Researcher: The target is a DUF952 domain-containing protein from Balneolaceae: MIRKLLEIDLLFTLIRKEDWKAFSESGIFEPDSLEEQGYIQCFLGSQIQEAANSFFSKENDLLLIVIDPLRLQVPIKHEKEGDQTYPNVYGSFSIDAIIDRIVLRKGKKGDFSVKVKHFD

The starting antibody Fv is: VH: EVQLVQSGAEVKKPGSSVKVSCKASGGTFSSDSFSWVRQAPGQGLEWMGVITLIFDLTNYAQKFQGRVTITADESTSTAYMELSSLRSEDTAVYYCARARGIISGLLSWGQGTLVTVSS VL: NFMLTQPHSVSESPGKTVTISCTRSSGVIGHFSVQWYQQRPGSAPTTVIYENNKRPSGVPDRFSGSIDSSSNSASLTISGLKTEDEADYYCQSYDIFLETSVFGGGTKLTVL

Here is the predicted structure of the unmutated complex.
């Protein structure tokens, strides 16, 4: 019956640390990107390091948001942008869908280094 | 539904180390976090640290920084806590606890492991 | 760093309601989730409230949690008290930016 215990496919997004406080007070995750472009750009685990260093290169610290997609009530669309396909979330959602928040810090080389374990 | 079973009680001498195990059954091991919490006799709960398995990332309470090491072995679904340079004040019951992430709270608790540090 | 302060003990009669407070010394209590744990003598803790006001499966709805921003505190409320509710209760919160978890000192609940 169990064909291999499947790991939960998790989604990730990145915000500045100071942005979290507003979401914790409202209970709703709705970063400015949602209003500006109509969706929240999220990442698969393999995409996080490049995204942090490409989109957030000026930040010293970031907050990595770990999302359980089974708790989302809005569509997830996998959309191509350049050479990458991103899981875009089309709407705000309850912070109850966020199962972890991890501080990312730049290393001595001035870039973010994050290892996400491989899932089968 | 998720069960955590810890290793048995230990008696240790000052200056030595102890390594407590916490075997998880049920649920998905690799997507969770595991915290270690201790309780000295007649005292309250004290957080020691956490491992977040997706990133193999640890955070330790400042009090234990340099003495505690938290690890995990995914092949056996077992988390570990090692405390070195033991003192009599380290006599406590050591608990492991599991959550889906640091912020979700500790939803499952192990039975506890008594570590006694005496001459 | 911060502290979570709880009353040392509370007592109430079976069938009545009790409230246990948990006051944060610095920072804002509502910025991070508050959990509540029950510990009966000789037993491991169990979780009765997580994420401020949520109950794990199997925890009766007479257990409730709330946040009061004006007093910078969380509360655990137990209605319809039963003798099996007699235990120690701990609040806890993890502060992401301090990267630390803090437990309250614990409250002994006696059901008379």
């Amino acid at each position: 019956m169990i064909r291999k215990l499947l790991e939960i496919d998790l989604l990730f997004t990145l915000i500045r640390k100071e942005d979290w406080k507003a979401f914790s007070e409202s209970g709703i995750f709705e970063p400015d990107s949602l209003e500006e472009q109509g969706y929240i750009q999220c990442f698969l685990g393999s995409q996080i390091q490049e995204a942090a260093n490409s989109f957030f290169s000026k930040e010293n610290d970031l907050l990595l948001i770990v999302i359980d997609p089974l708790r989302l009530q809005v569509p997830i669309k996998h959309e191509k942008e350049g050479d990458q396909t991103y899981p875009n979330v089309y709407g705000s959602f309850s912070i109850d869908a966020i199962i972890d928040r991890i501080v990312l810090r730049k290393g001595k080389k001035g870039d973010f280094s994050v290892k996400v374990k491989h899932f089968d | 539904e998720v069960q955590l079973v810890q290793s048995g009680a230990e008696v240790k001498k000052p200056g030595s180390s102890v390594k407590v195990s916490c075997k998880a059954s049920g649920g998905t091991f690799s997507s969770d976090s595991f915290s270690w919490v201790r309780q000295a006799p007649g005292q309250g709960l004290e957080w020691m640290g956490v491992i977040t398995l997706i990133f193999d990332l640890t955070n330790y309470a400042q009090k234990f920084q340099g003495r505690v090491t938290i690890t995990a072995d995914e092949s056996t679904s077992t988390a570990y806590m090692e405390l070195s340079s033991l003192r009599s004040e380290d006599t406590a019951v050591y608990y492991c606890a599991r959550a889906r992430g640091i912020i979700s709270g500790l939803l499952s608790w192990g039975q506890g492991t008594l570590v006694t540090v005496s001459s | 760093n911060f502290m979570l302060t709880q009353p040392h003990s509370v007592s109430e009669s079976p069938g009545k309601t009790v409230t246990i407070s948990c006051t944060r010394s610095s920072g804002v209590i509502g910025h991070f989730s508050v959990q509540w744990y029950q510990q009966r003598p000789g037993s491991a803790p169990t979780t009765v409230i997580y994420e401020n006001n949520k109950r794990p499966s199997g925890v009766p709805d007479r257990f409730s949690g709330s946040i009061d921003s004006s007093s910078n505190s969380a509360s655990l409320t137990i209605s319809g008290l039963k003798t099996e509710d007699e235990a120690d209760y701990y609040c806890q919160s993890y502060d992401i930016f301090l990267e630390t978890s803090v437990f309250g000192g614990g409250t002994k609940l006696t059901v008379l």

Where do they meet?

Modeller: Binder residues carry H: or L: for heavy or light chain, target residues have no prefix, and numbering is sequential along each chain. CDR-H2 covers a hydrophobic patch including F12, L64 and V116. CDR-H3 lies against the strand from I99 to R101, while the light chain reaches K17, K21, E25, D96 and R105. All structures and outcomes here are computed, not measured.

Researcher: Does H:I54->L/H:I103->S give the target a stronger partner than the starting design?

Modeller: Yes, a far stronger predicted partner, which becomes the baseline. H:L54 trades L10 and F119 for V116, keeping F12 and a backbone hydrogen bond with K117. H:S103 replaces isoleucine's packing with hydrogen bonds to D100 and R101, charged residues that suit a hydroxyl. This trial cannot apportion the credit.

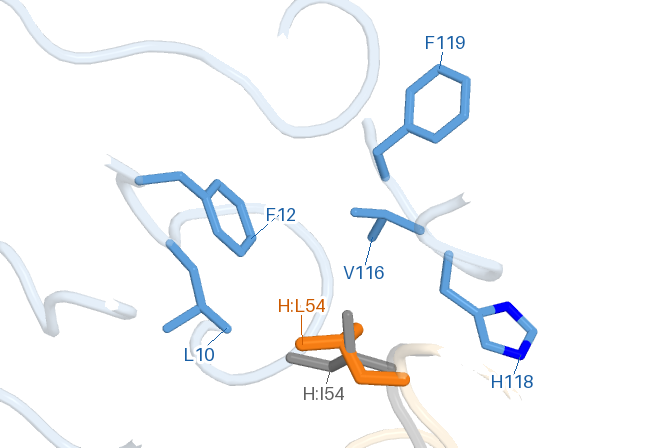
H:I54->L beside F12, V116 and F119, with the old side chain gray, the new one orange and target residues blue. Throughout, dashed lines are the polar contacts of just the one model drawn; the discussion ignores those that don't recur across predictions.

Researcher: Describe how the H:S31->I/H:R100->F variant binds compared with the baseline.

Modeller: It is predicted to bind about as well, so the baseline stays. H:I31 rests against E7, which serine only grazes, and H:F100 meets I99 as arginine does. The added hydrophobic surface brings no evident gain.

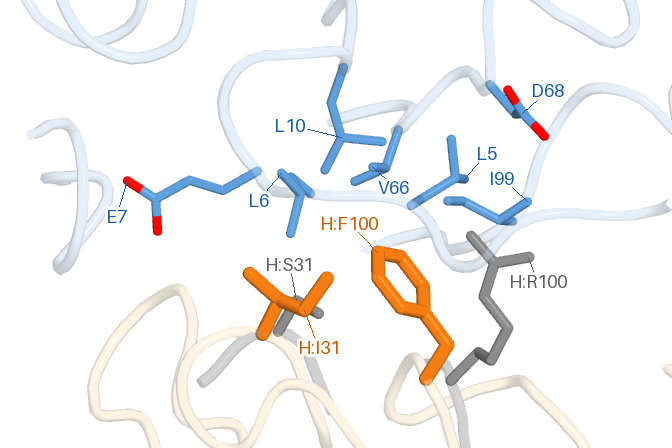
H:S31->I/H:R100->F near E7, D68 and I99.

Researcher: With H:G101->F/H:I102->P, would the binder hold on more firmly?

Modeller: No, less firmly in the prediction. H:F101 gains packing against V66, I99 and D100, but H:P102 loses isoleucine's packing on D100 and I102 and its backbone bond to D100. Proline lacks an amide hydrogen, which may matter beside a strand.

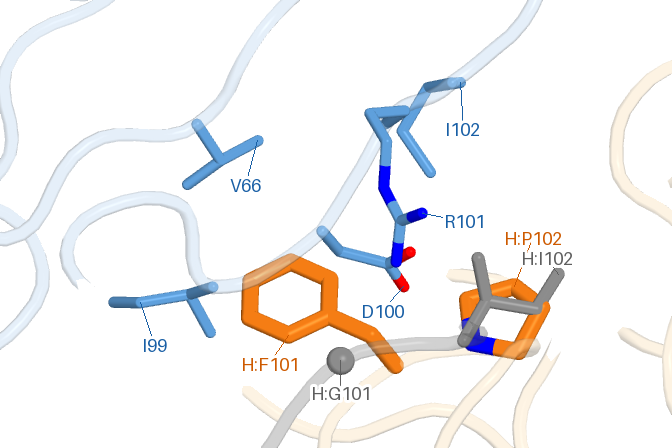
H:G101->F/H:I102->P near V66, I99, D100 and I102.

Researcher: Say whether H:S103->V hurts or helps binding.

Modeller: It hurts predicted binding. Valine leans on R101, but serine's hydrogen bonds to D100 and R101 disappear. Nonpolar contact seems a poor replacement for them.

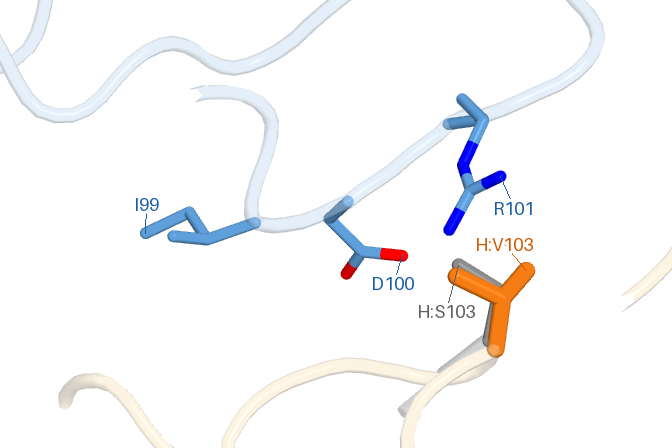
H:S103->V beside I99, D100 and R101.

Researcher: Does H:I102->P/H:S103->V weaken or strengthen binding?

Modeller: It greatly weakens modelled binding. Proline touches I102 and valine touches R101, but both positions lose their hydrogen bonds to the strand. The drop exceeds that for valine alone, suggesting proline adds its own cost.

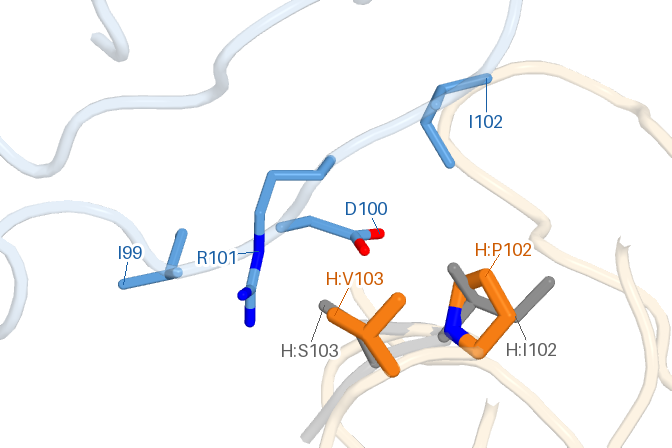
H:I102->P/H:S103->V beside D100, R101 and I102.

Researcher: Does H:L57->D/H:R100->F make a stronger partner?

Modeller: No, a far weaker one by prediction. H:D57 loses leucine's faint contact with I102, and H:F100 only brushes I99, where arginine packs. Since that phenylalanine is tolerated in another pairing, suspicion falls on placing a charge near the hydrophobic patch, though the contacts hardly explain so large a drop.

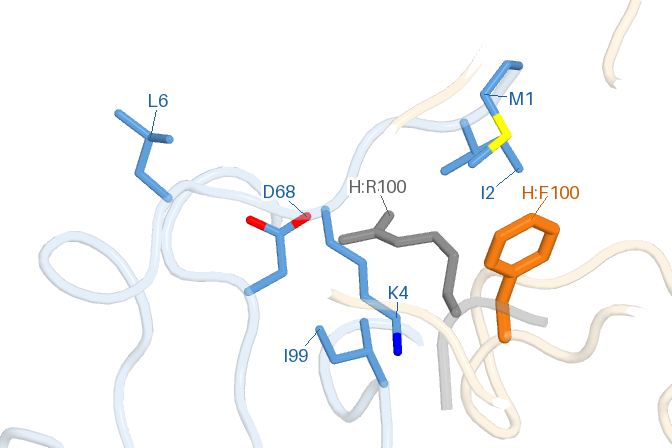
H:R100->F near L6, D68 and I99.

Researcher: How does H:S30->Q/H:F55->Y bind relative to the baseline?

Modeller: About equally in the prediction, so neither substitution is kept. H:Q30 contacts F119 where serine meets H118. H:Y55 gains a hydrogen bond to D100 but gives up F12, L64, V114 and V116, so gain and loss may cancel.

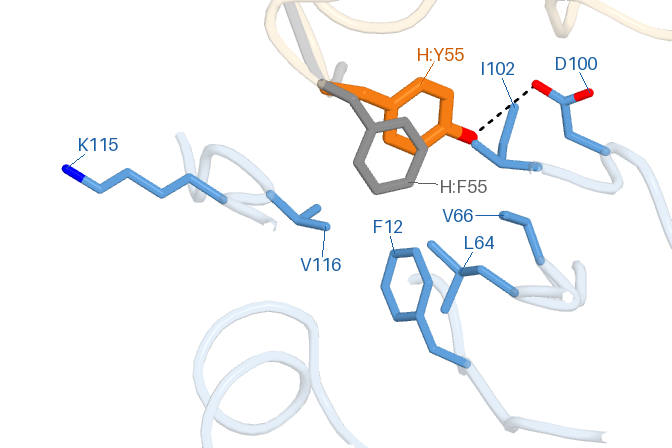
H:F55->Y among F12, L64, V66, D100 and I102.

Researcher: Would H:L54->I/H:S103->V give a firmer hold?

Modeller: No, the computed hold is much looser. H:I54 exchanges F12 for F119, and H:V103 again forfeits serine's hydrogen bonds. The pair fares worse than valine alone, suggesting leucine's shape fits H:54 better.

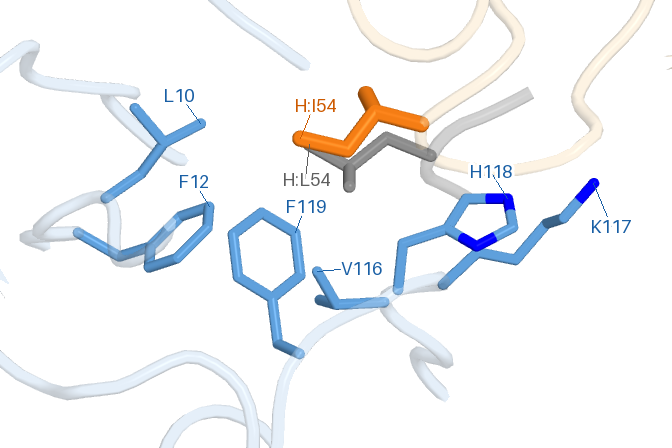
H:L54->I beside F12, V116, K117 and F119.

Researcher: Does H:S103->L hurt or help?

Modeller: It hurts predicted binding. Leucine, like valine, lies against R101 without serine's hydrogen bonds. Two differently shaped hydrophobic residues falling short points to a preference for something small and polar.

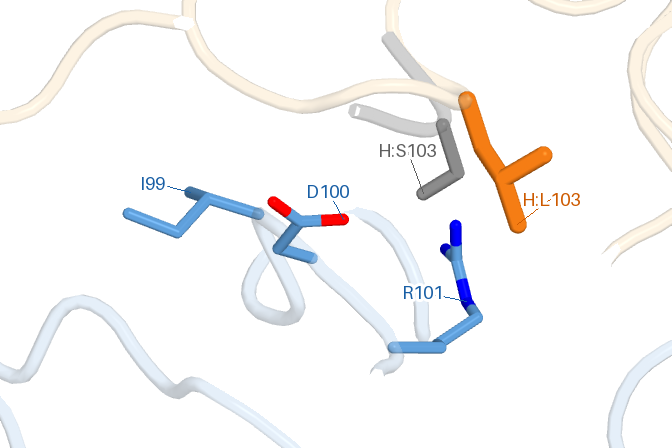
H:S103->L beside I99, D100 and R101.

Researcher: Does L:H31->E/L:I96->V weaken or strengthen binding?

Modeller: It strengthens predicted binding, and both substitutions join the baseline. L:E31 loses histidine's contacts with E25, keeps the backbone bond to W20, and packs against W20 as well as K21. L:F32 also reaches W20, while L:V96 retains the R101 contact. Glutamate's charge may suit K21, but its effect is not isolated.

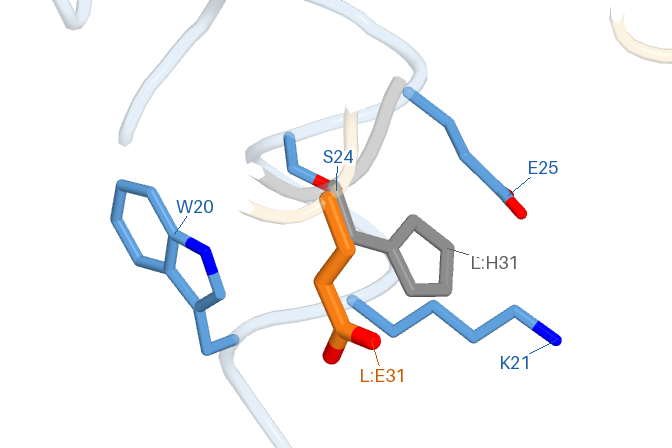
L:H31->E beside W20, K21, S24 and E25.

Researcher: Describe how H:I102->H binds compared with that baseline.

Modeller: It is predicted to bind more tightly and is carried forward. Histidine keeps isoleucine's backbone bond and packing with D100, adds a side-chain hydrogen bond to it, and contacts I102. Neighbouring H:S103 gains bonds to D100 and the R101 backbone. A ring that both packs and hydrogen-bonds appears to suit this partly polar strand.

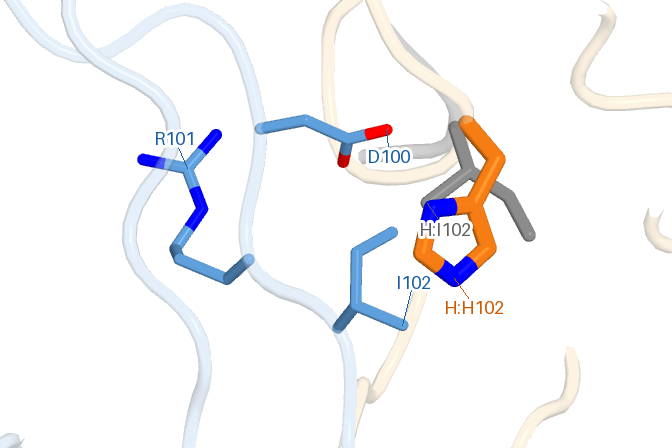
H:I102->H beside D100, R101 and I102.

Researcher: With H:G101->Y/L:E99->S, would the binder grip more firmly?

Modeller: No, far less firmly, as modelled. H:Y101 presses on I99 and D100, which glycine scarcely reaches, and L:S99 loses the salt bridge to R105. Crowding, the lost charge pair or both could be responsible.

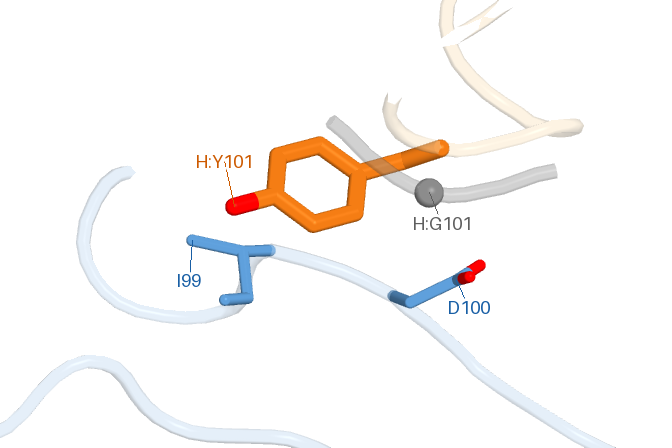
H:G101->Y beside I99 and D100.

Researcher: Say whether H:F55->W/H:S104->Y hurts or helps.

Modeller: It hurts computed binding. H:W55 bonds to D100 but leaves F12, L64 and V114, and H:L54 loses its packing too. H:Y104 lies along the strand, bonding to the backbone of I98 instead of I99. The larger rings may unseat CDR-H2 from its patch.

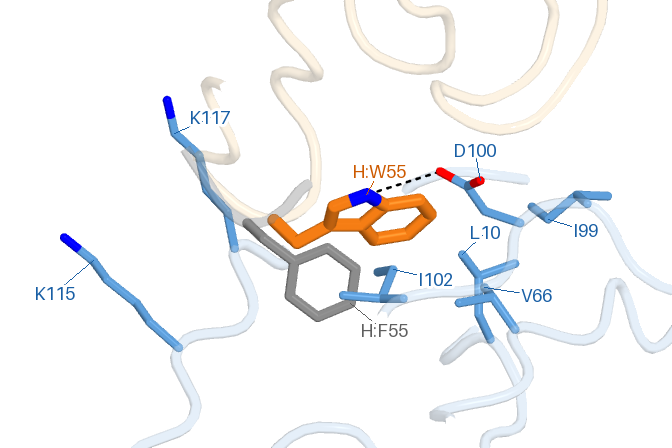
H:F55->W near V66, D100 and I102.

Researcher: Does L:E31->H/L:E99->G weaken or strengthen binding?

Modeller: It weakens predicted binding. L:H31 regains the E25 hydrogen bond but stops packing on W20, and L:G99 has no side chain to pair with R105. Either loss could contribute.

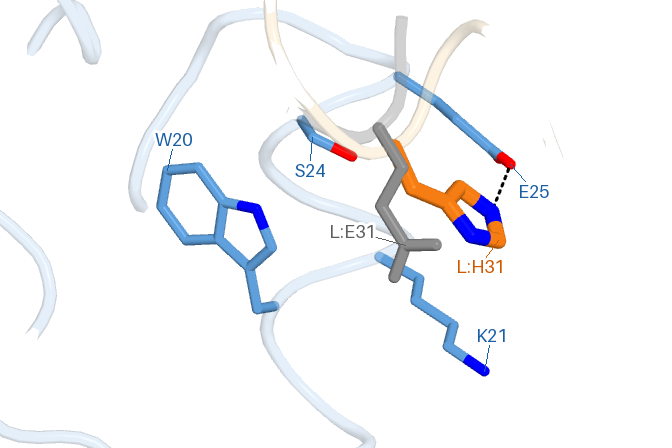
L:E31->H beside W20, K21 and E25.

Researcher: Does H:S33->I give the target a stronger partner?

Modeller: No, a far weaker predicted one. Serine makes no steady target contact and isoleucine merely skims D100, yet H:F55 loses V66, H:H102 loses I102, and H:S103 loses its backbone bond to D100. The extra bulk probably displaces neighbouring loops.

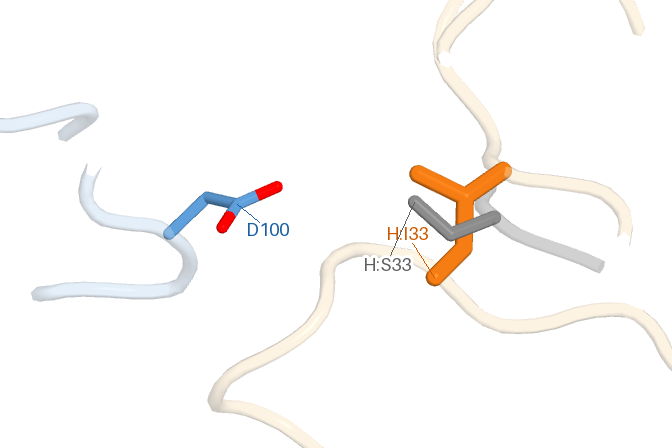
H:S33->I near D100.

Researcher: How does H:G101->Y bind compared with the baseline?

Modeller: Far more weakly in the prediction, even with L:E99 intact. Tyrosine adds packing on I99 and D100, but H:R100 leaves I99, and H:S103 and H:S104 lose their bonds to the target's backbone. Glycine's small size or flexibility probably lets the loop settle against the strand.

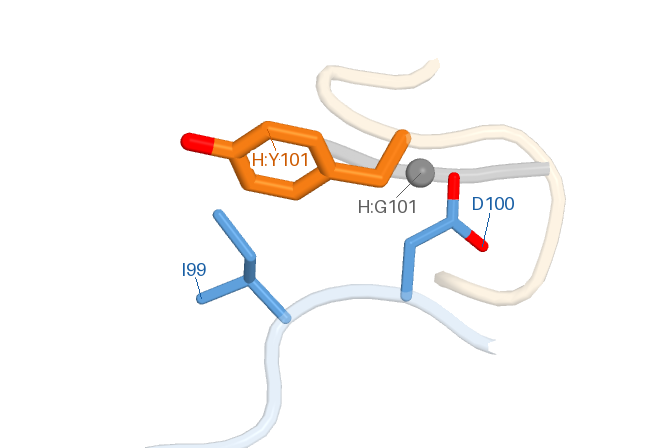
H:G101->Y beside I99 and D100.

Researcher: Which design ranks best overall?

Modeller: The one carrying H:I54->L/H:I102->H/H:I103->S/L:H31->E/L:I96->V, predicted to bind far better than the start, with a confidently modelled interface: VH: EVQLVQSGAEVKKPGSSVKVSCKASGGTFSSDSFSWVRQAPGQGLEWMGVITLLFDLTNYAQKFQGRVTITADESTSTAYMELSSLRSEDTAVYYCARARGHSSGLLSWGQGTLVTVSS VL: NFMLTQPHSVSESPGKTVTISCTRSSGVIGEFSVQWYQQRPGSAPTTVIYENNKRPSGVPDRFSGSIDSSSNSASLTISGLKTEDEADYYCQSYDVFLETSVFGGGTKLTVL

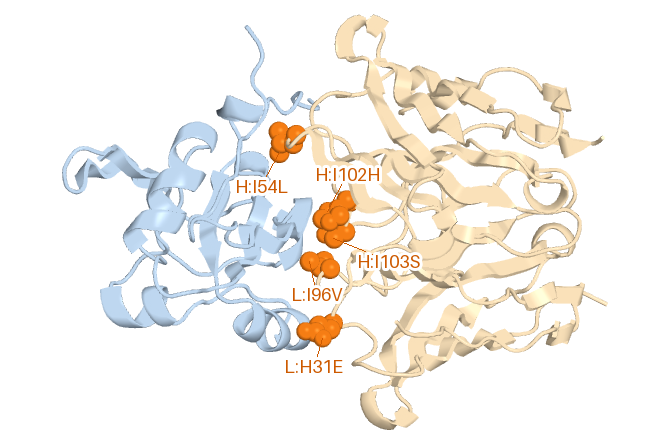
The final complex, with the target pale blue, the binder pale orange and side chains that differ from the start as orange spheres.

Researcher: What does this target want from a binder?

Modeller: The predictions favor hydrogen bonding along the strand from I99 to R101, supplied by histidine at H:102 and serines at H:103 and H:104, with glycine kept at H:101. On the hydrophobic patch they favor leucine at H:54 and phenylalanine at H:55, although tyrosine there is tolerated in one pairing.

In the light chain, they favor L:E31 against W20 and K21 together with L:V96 against R101. The best design also retains salt bridges from L:E99 to R105, L:K54 to D96 and H:E74 to K117, though no trial isolates their value.

They argue against bulk at H:33 or H:101, proline at H:102, hydrophobic residues at H:103 and, less certainly, aspartate at H:57. Extra packing tends not to improve predicted binding when it costs hydrogen bonds to the strand.